# Designing a minibinder against a hydrogenase maturation protease

The target is a hydrogenase maturation protease from Terasakiella.

Target sequence: MHKNAHTHIICFGNPLHGDDGFGTAVFKALSQQDLGTDVKLMDGGTSSLSALNLFEGCEQAIVVDALKDDTGTVGLSWHSAEHFKAQTHAGEISSHGLGVGAILQGLDILAEDQKVVEDIKVLTCTVASPKTFKMELSAEVGAKVDEAVGLILDHVSQGGSL

Starting binder: GLSDEEVERLRRAVEEARRAGGRPKTREERRRFLRENPEILEEMIRFLRAEGVSEEELRELIESGINLLAVILILRQQRELERRAQ

Backbone model:
Amino acid sequence: MHKNAHTHIICFGNPLHGDDGFGTAVFKALSQQDLGTDVKLMDGGTSSLSALNLFEGCEQAIVVDALKDDTGTVGLSWHSAEHFKAQTHAGEISSHGLGVGAILQGLDILAEDQKVVEDIKVLTCTVASPKTFKMELSAEVGAKVDEAVGLILDHVSQGGSL
Amino acid sequence: GLSDEEVERLRRAVEEARRAGGRPKTREERRRFLRENPEILEEMIRFLRAEGVSEEELRELIESGINLLAVILILRQQRELERRAQ
């Protein structure tokens, strides 16, 4: 049977830039889970413009990304798409391309022209600024990956509804 | 960069073609729309090049069936945000 998955999980990240690889690590961890047929796990890469296509055909989208936080605190947070879009500033593009905030703002433009998923939640891990080329997460951010997987799976099992 | 007038002319041309041939609703229909409207595609390519999109990315975007008008508008919005930050 060929049908669209109800939920898209879309992980963004740059694995060459240390903690900006958080979403990539979550993608890899989720790829080892049995997500069933109602969930599609997708690699958003570094937020290229083609990532808009990853939001087609679903009723729910869960976006996973790192978020720079100058306080140095590492932590997981859920955001509405509206709050996340409001945090995007010109010149504070994430270290992975156009930036997830810009992609989400782009969905508003797209919605003027076609139907677009409305149930969008963003899970972020706050990270410090990346320092150099690193192929691995810091220990502190790495410790958040399994917790993030759990939060995502809990959200998906609830169907985004009550 | 591209002027607001140029973008509005492109938007109107797209809408006219969509009225004549039907509004595409799927990626495949959007790809077909571009094949059937080569003059519009050529203008979209010109706009995307002006926004700094590489030839490789252009090819990937066109083949993906993404809404290219939306992509152009997104890129212009990002440029406006960058301009205001400076």

All structures and binding outcomes here are computer predictions, not measurements.

## Binder helix 1

The first candidate was E15A, which removed a glutamate lying near the like charge of target D113. Predicted outcome: no change in affinity. The alanine made no lasting target contact, and the repulsion had apparently cost little. The starting design remained the reference, the best design so far.

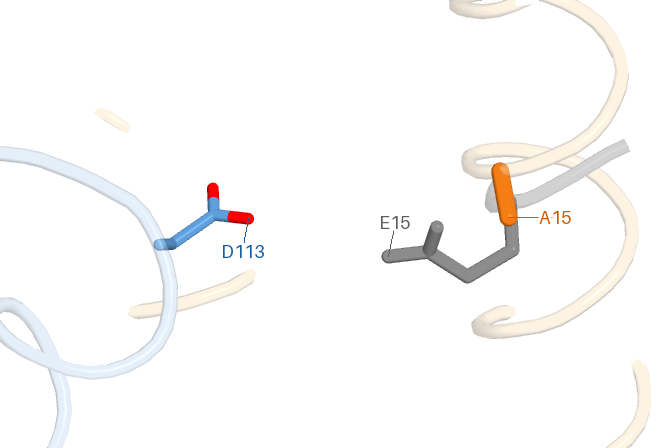
E15A near target D113, with the old side chain in gray, the new one in orange and target residues in blue. Each close-up shows one of several predicted models, with close polar atoms joined by dashes; the description keeps to bonds found in a majority of the models.

V7I enlarged a helix 1 residue that had no steady contact with the target. My read on the prediction: probably no real difference. Isoleucine made no such contact either, so its extra carbon presumably had nothing to offer the interface.

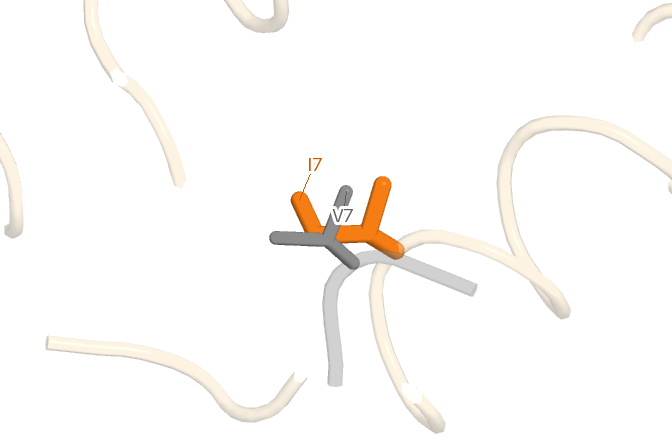
V7I, with no target residue close enough to draw.

## Helix 5, the preceding loop and their neighbors

L73H replaced a helix 5 leucine that rested against target I109. The prediction placed it below the reference. Histidine still touched I109, but binder R18 lost its salt bridge to target D113, and binder Q78 its hydrogen bond to target Q105. A polar ring was probably a poorer partner for this hydrophobic surface.

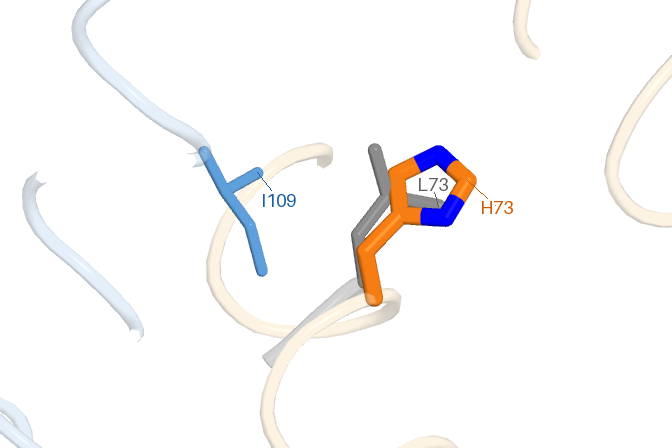
L73H beside target I109.

I66Q/Q77V changed a loop isoleucine nestled against target S50, L52 and N53, and a helix 5 glutamine touching target I109. This variant showed poorer predicted binding. The binder shifted, with Q66 hydrogen bonding to target N53 and V77 lying against target A102 and Q105. The salt bridge from binder R30 to target E56 disappeared. Losing the isoleucine's nonpolar packing was a plausible cause, though the two swaps could not be separated.

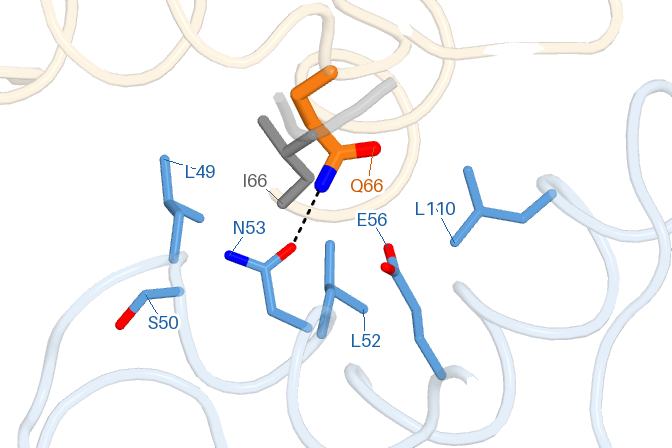
I66Q among target L49, S50, L52, N53, E56 and L110.

S64F altered a helix 4 serine whose backbone hydrogen bonded to target N53. Predicted outcome: essentially the same affinity. The ring settled against target S50, while the hydrogen bond and binder R27's packing against N53 were lost. The exchanges may have canceled out.

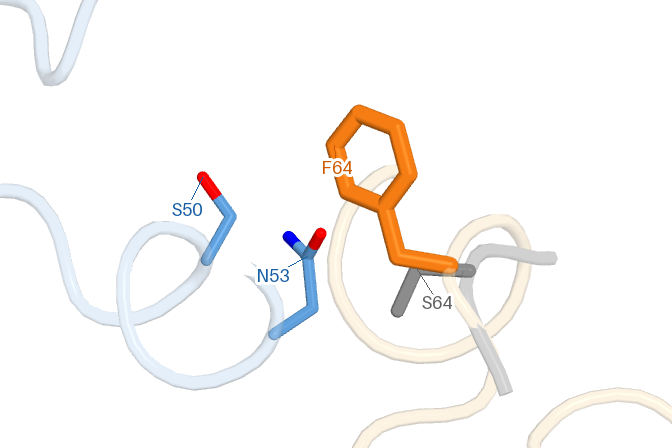
S64F near target S50 and N53.

R27K shortened a helix 2 arginine that touched target N53, hydrogen bonded to its backbone and formed a salt bridge with target E56. I read the prediction as probably no real change. Lysine lay against both residues without those polar bonds, suggesting that they were dispensable in this design.

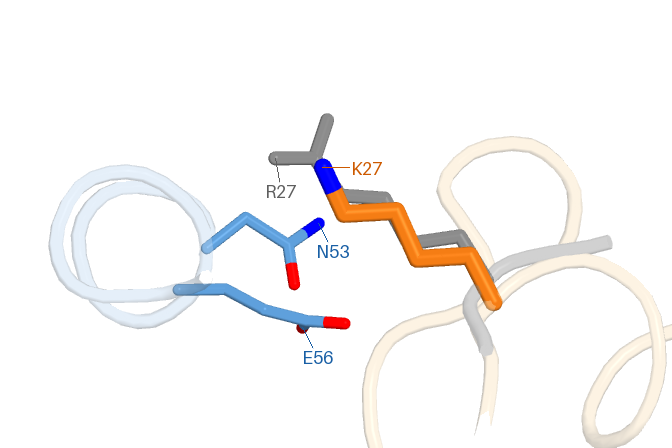
R27K beside target N53 and E56.

E82D trimmed a glutamate near the end of helix 5 that touched target A90. The computed result put it level with the reference. Aspartate made no steady contact, and binder L81 also left A90. The glutamate's contact had seemingly contributed little.

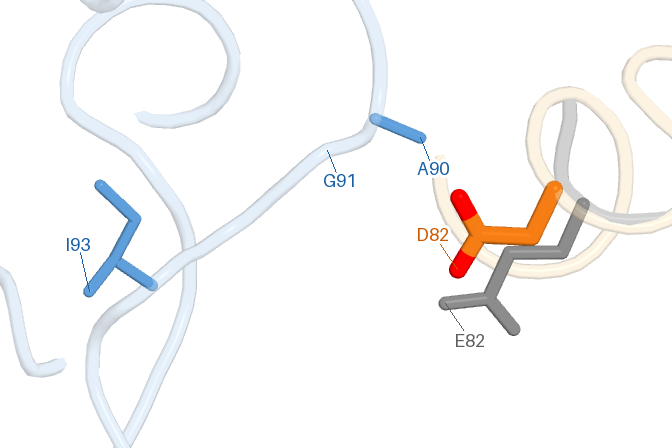
E82D near target A90, G91 and I93.

I66F placed an aromatic ring where the loop isoleucine met target S50, L52 and N53. The variant showed far poorer predicted binding. No reliable bound arrangement emerged, so there were no new contacts to inspect. The site may fit isoleucine too closely to accept a bulky, rigid ring.

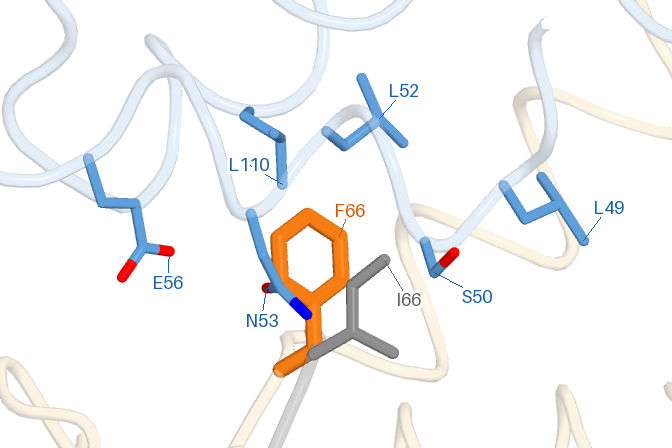
I66F with target L49, S50, L52, N53, E56 and L110.

## The tip of helix 5 and the region around target D113

E82L returned to the glutamate beside target A90. Predicted outcome: a gain of affinity. Leucine touched both A90 and target I93, although binder L81 again lost its contact with A90. Since aspartate had made no difference, the benefit probably came from giving this nonpolar patch a hydrophobic partner. E82L became the reference.

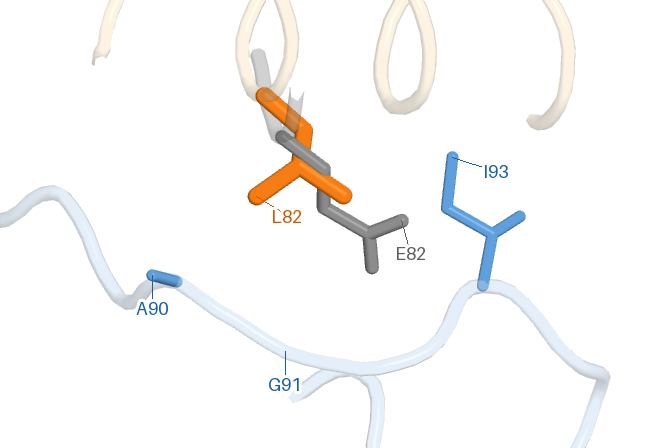
E82L near target A90, G91 and I93.

N67S shrank a loop asparagine that, in this reference, touched target L110 and hydrogen bonded to target D113 and Q114. My read on the prediction: probably a gain in affinity. Serine sat against D113, hydrogen bonded to it, and bonded to Q114 through its own backbone. Binder R27 also gained a salt bridge with target E56. A smaller polar residue may have let the loop seat better while preserving hydrogen bonding. N67S was carried forward alongside E82L.

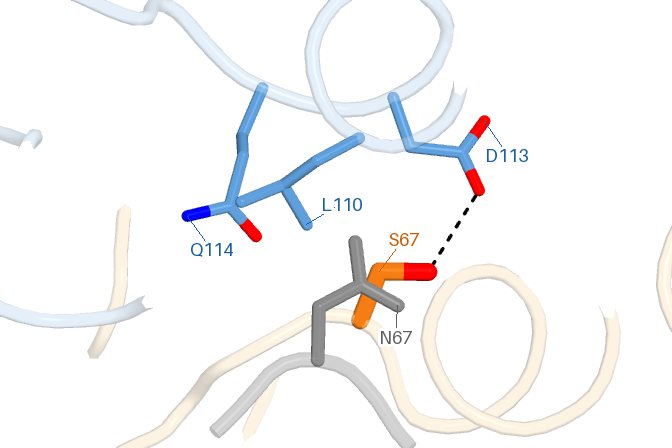
N67S beside target L110, D113 and Q114.

R18D/E57D reversed the charge of a helix 1 arginine paired with target D113, and shortened a helix 4 glutamate that hydrogen bonded to target S47 and touched target L49. The prediction placed it far below the reference. D18 had no steady contact, and D57 only grazed target S48. Replacing a salt bridge partner with another acid near D113 was a likely penalty, but the lost reach at position 57 could also have mattered.

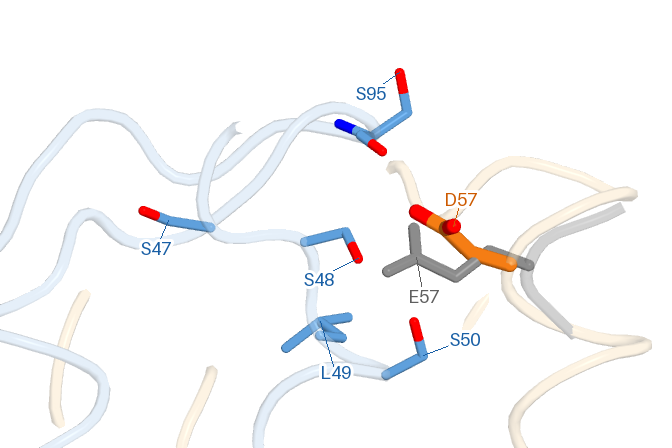
E57D near target S47, S48, L49, S50 and S95.

I66G/L68F removed the loop side chain now lying against target L52, N53 and L110, and enlarged a helix 5 leucine with no steady target contact. This variant showed much poorer predicted binding. It could not be placed on the target with confidence. Glycine would give up the packing and loosen the loop, consistent with a need for isoleucine's shape, although L68F might have shared the blame.

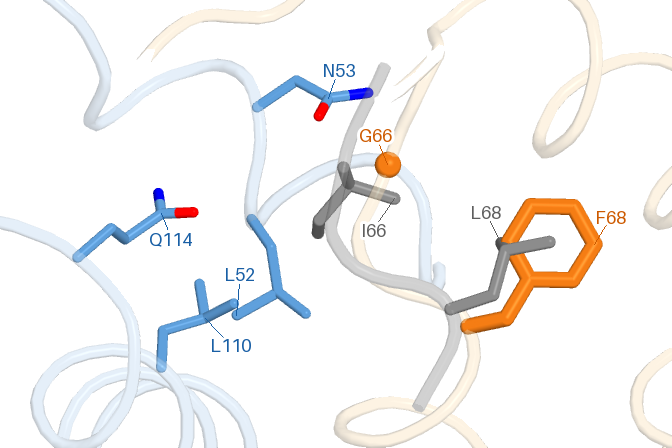
I66G/L68F with target L52, N53, L110 and Q114.

S67F replaced the loop serine that hydrogen bonded to target D113 and, through its backbone, to target Q114. Predicted outcome: a large loss of affinity. Again the model found no convincing complex. Phenylalanine cannot donate a side-chain hydrogen bond to D113, and it probably crowded a site where serine had outperformed the larger asparagine.

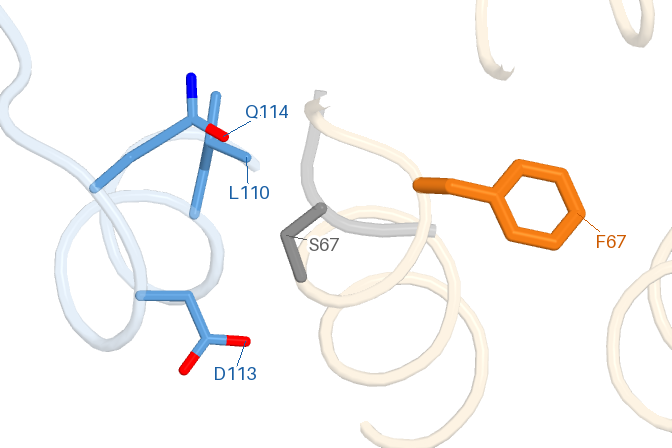
S67F laid onto the earlier design's pose, beside target L110, D113 and Q114.

## The surface around target L49 and S50

E60F exchanged a helix 4 glutamate that hydrogen bonded to target S50. I read the prediction as probably no real difference. The ring leaned on S50 instead, and binder V71 gained contact with target L49. As at position 64, packing near S50 seemed an even trade for a hydrogen bond.

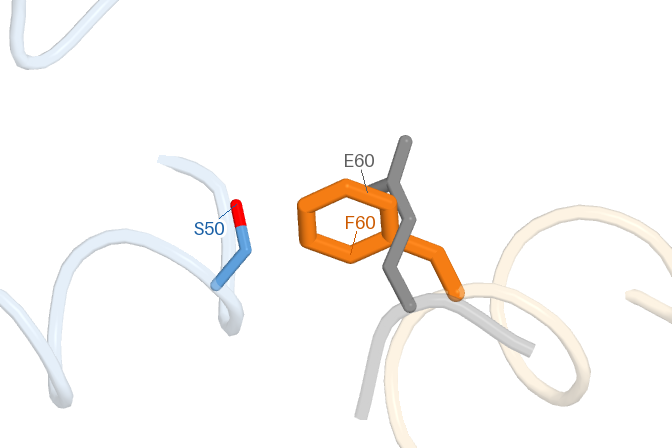
E60F beside target S50.

L75V/L81V shortened two helix 5 leucines, the first resting on target L49 and the second just brushing target A90 and Q105. The computed result put it alongside the reference. V75 still reached L49, now joined by binder V71, while V81 had no steady contact. Keeping L49 covered and giving up only marginal contacts at position 81 may explain the tolerance.

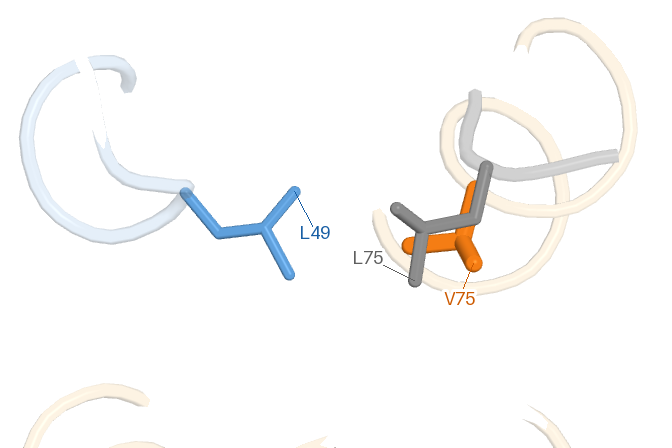
L75V beside target L49.

## Helix 2 and the region around target Q114

R30N/L69I changed a helix 2 arginine that formed a salt bridge with target E56 and touched target Q114, plus a helix 5 leucine that skimmed target D113. The variant showed better predicted binding. N30 only brushed Q114, and I69 remained at the fringe of D113. Binder R27 traded its E56 salt bridge and its bond to the target N53 backbone for hydrogen bonds to the side chains of N53 and Q114. The backbone of binder G65 also bonded to Q114. This rearrangement may have supplied the gain, but neither swap was tested alone. Both entered the reference.

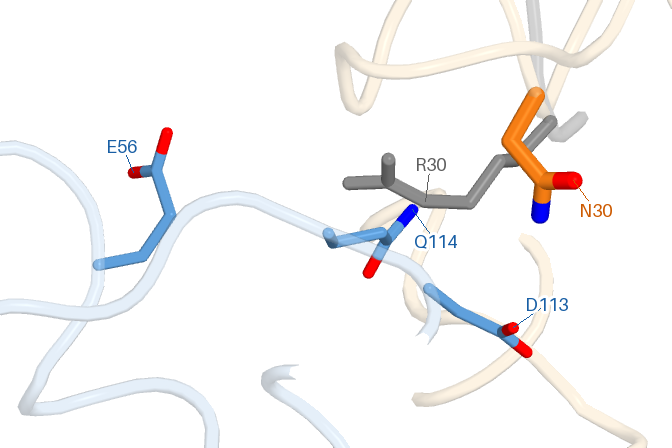
R30N near target E56, D113 and Q114.

R27K/A70G altered the arginine now bonded to target N53 and Q114 and touching target E56, along with a helix 5 alanine seated against target L110. Predicted outcome: a large loss of affinity. Lysine kept a hydrogen bond to N53 and formed a salt bridge with E56, but did not bond to Q114. Binder G65 lost its Q114 bond too, and G70 only grazed target I109, L110 and D113.

The earlier tolerance of R27K cast suspicion on glycine, which removes a packing methyl group and tends to destabilize helices. However, R27 had since acquired a new role at Q114, so either swap could have contributed.

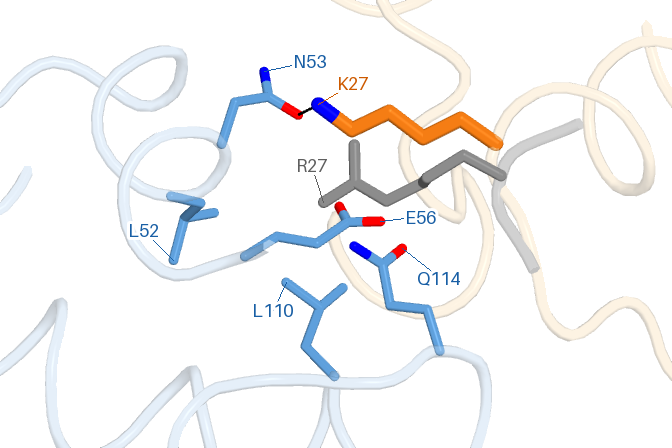
R27K among target L52, N53, E56, L110 and Q114.

## What the target wants from a binder

The best design carried R30N/N67S/L69I/E82L. It had a confidently modeled interface and was predicted to bind far better than the start.

Final binder: GLSDEEVERLRRAVEEARRAGGRPKTREENRRFLRENPEILEEMIRFLRAEGVSEEELRELIESGISLIAVILILRQQRELLRRAQ

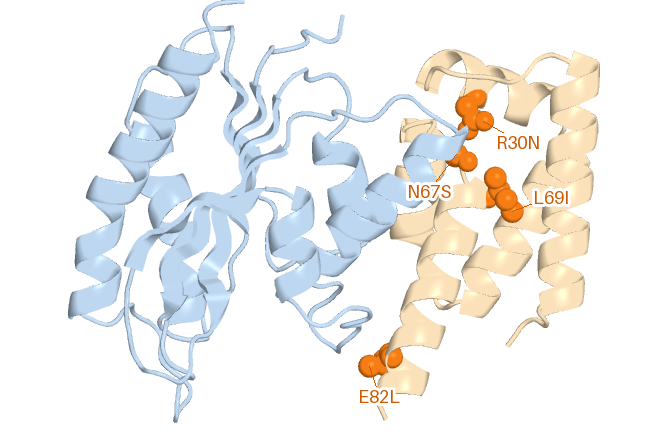
The final complex, with the target in pale blue, the binder in pale orange and side chains that differ from the start as orange spheres.

The predictions favored a closely fitted hydrophobic center. Binder I66, A70 and I74 together covered target L52, G106, I109 and L110, while binder L61, V71 and L75 covered target L49. Every candidate that replaced I66 fared worse, and leucine was preferred to histidine at binder position 73. Near target A90 and I93, leucine at binder position 82 outperformed the acids, although its contacts were no longer steady in the final model.

Beside that center, the predictions favored polar partners for target D113 and Q114: a small hydrogen-bonding serine at binder position 67, arginines at 18 and 23 for D113, and R27 and the G65 backbone for Q114. Salt bridges to target E56 appeared dispensable, and binder positions 60 and 64 each accepted a large ring without benefit.

The clearest thing to avoid was aromatic bulk at binder positions 66 and 67. Glycine at 66 or 70, and aspartate at 18 or 57, also accompanied large predicted losses, though only in paired swaps.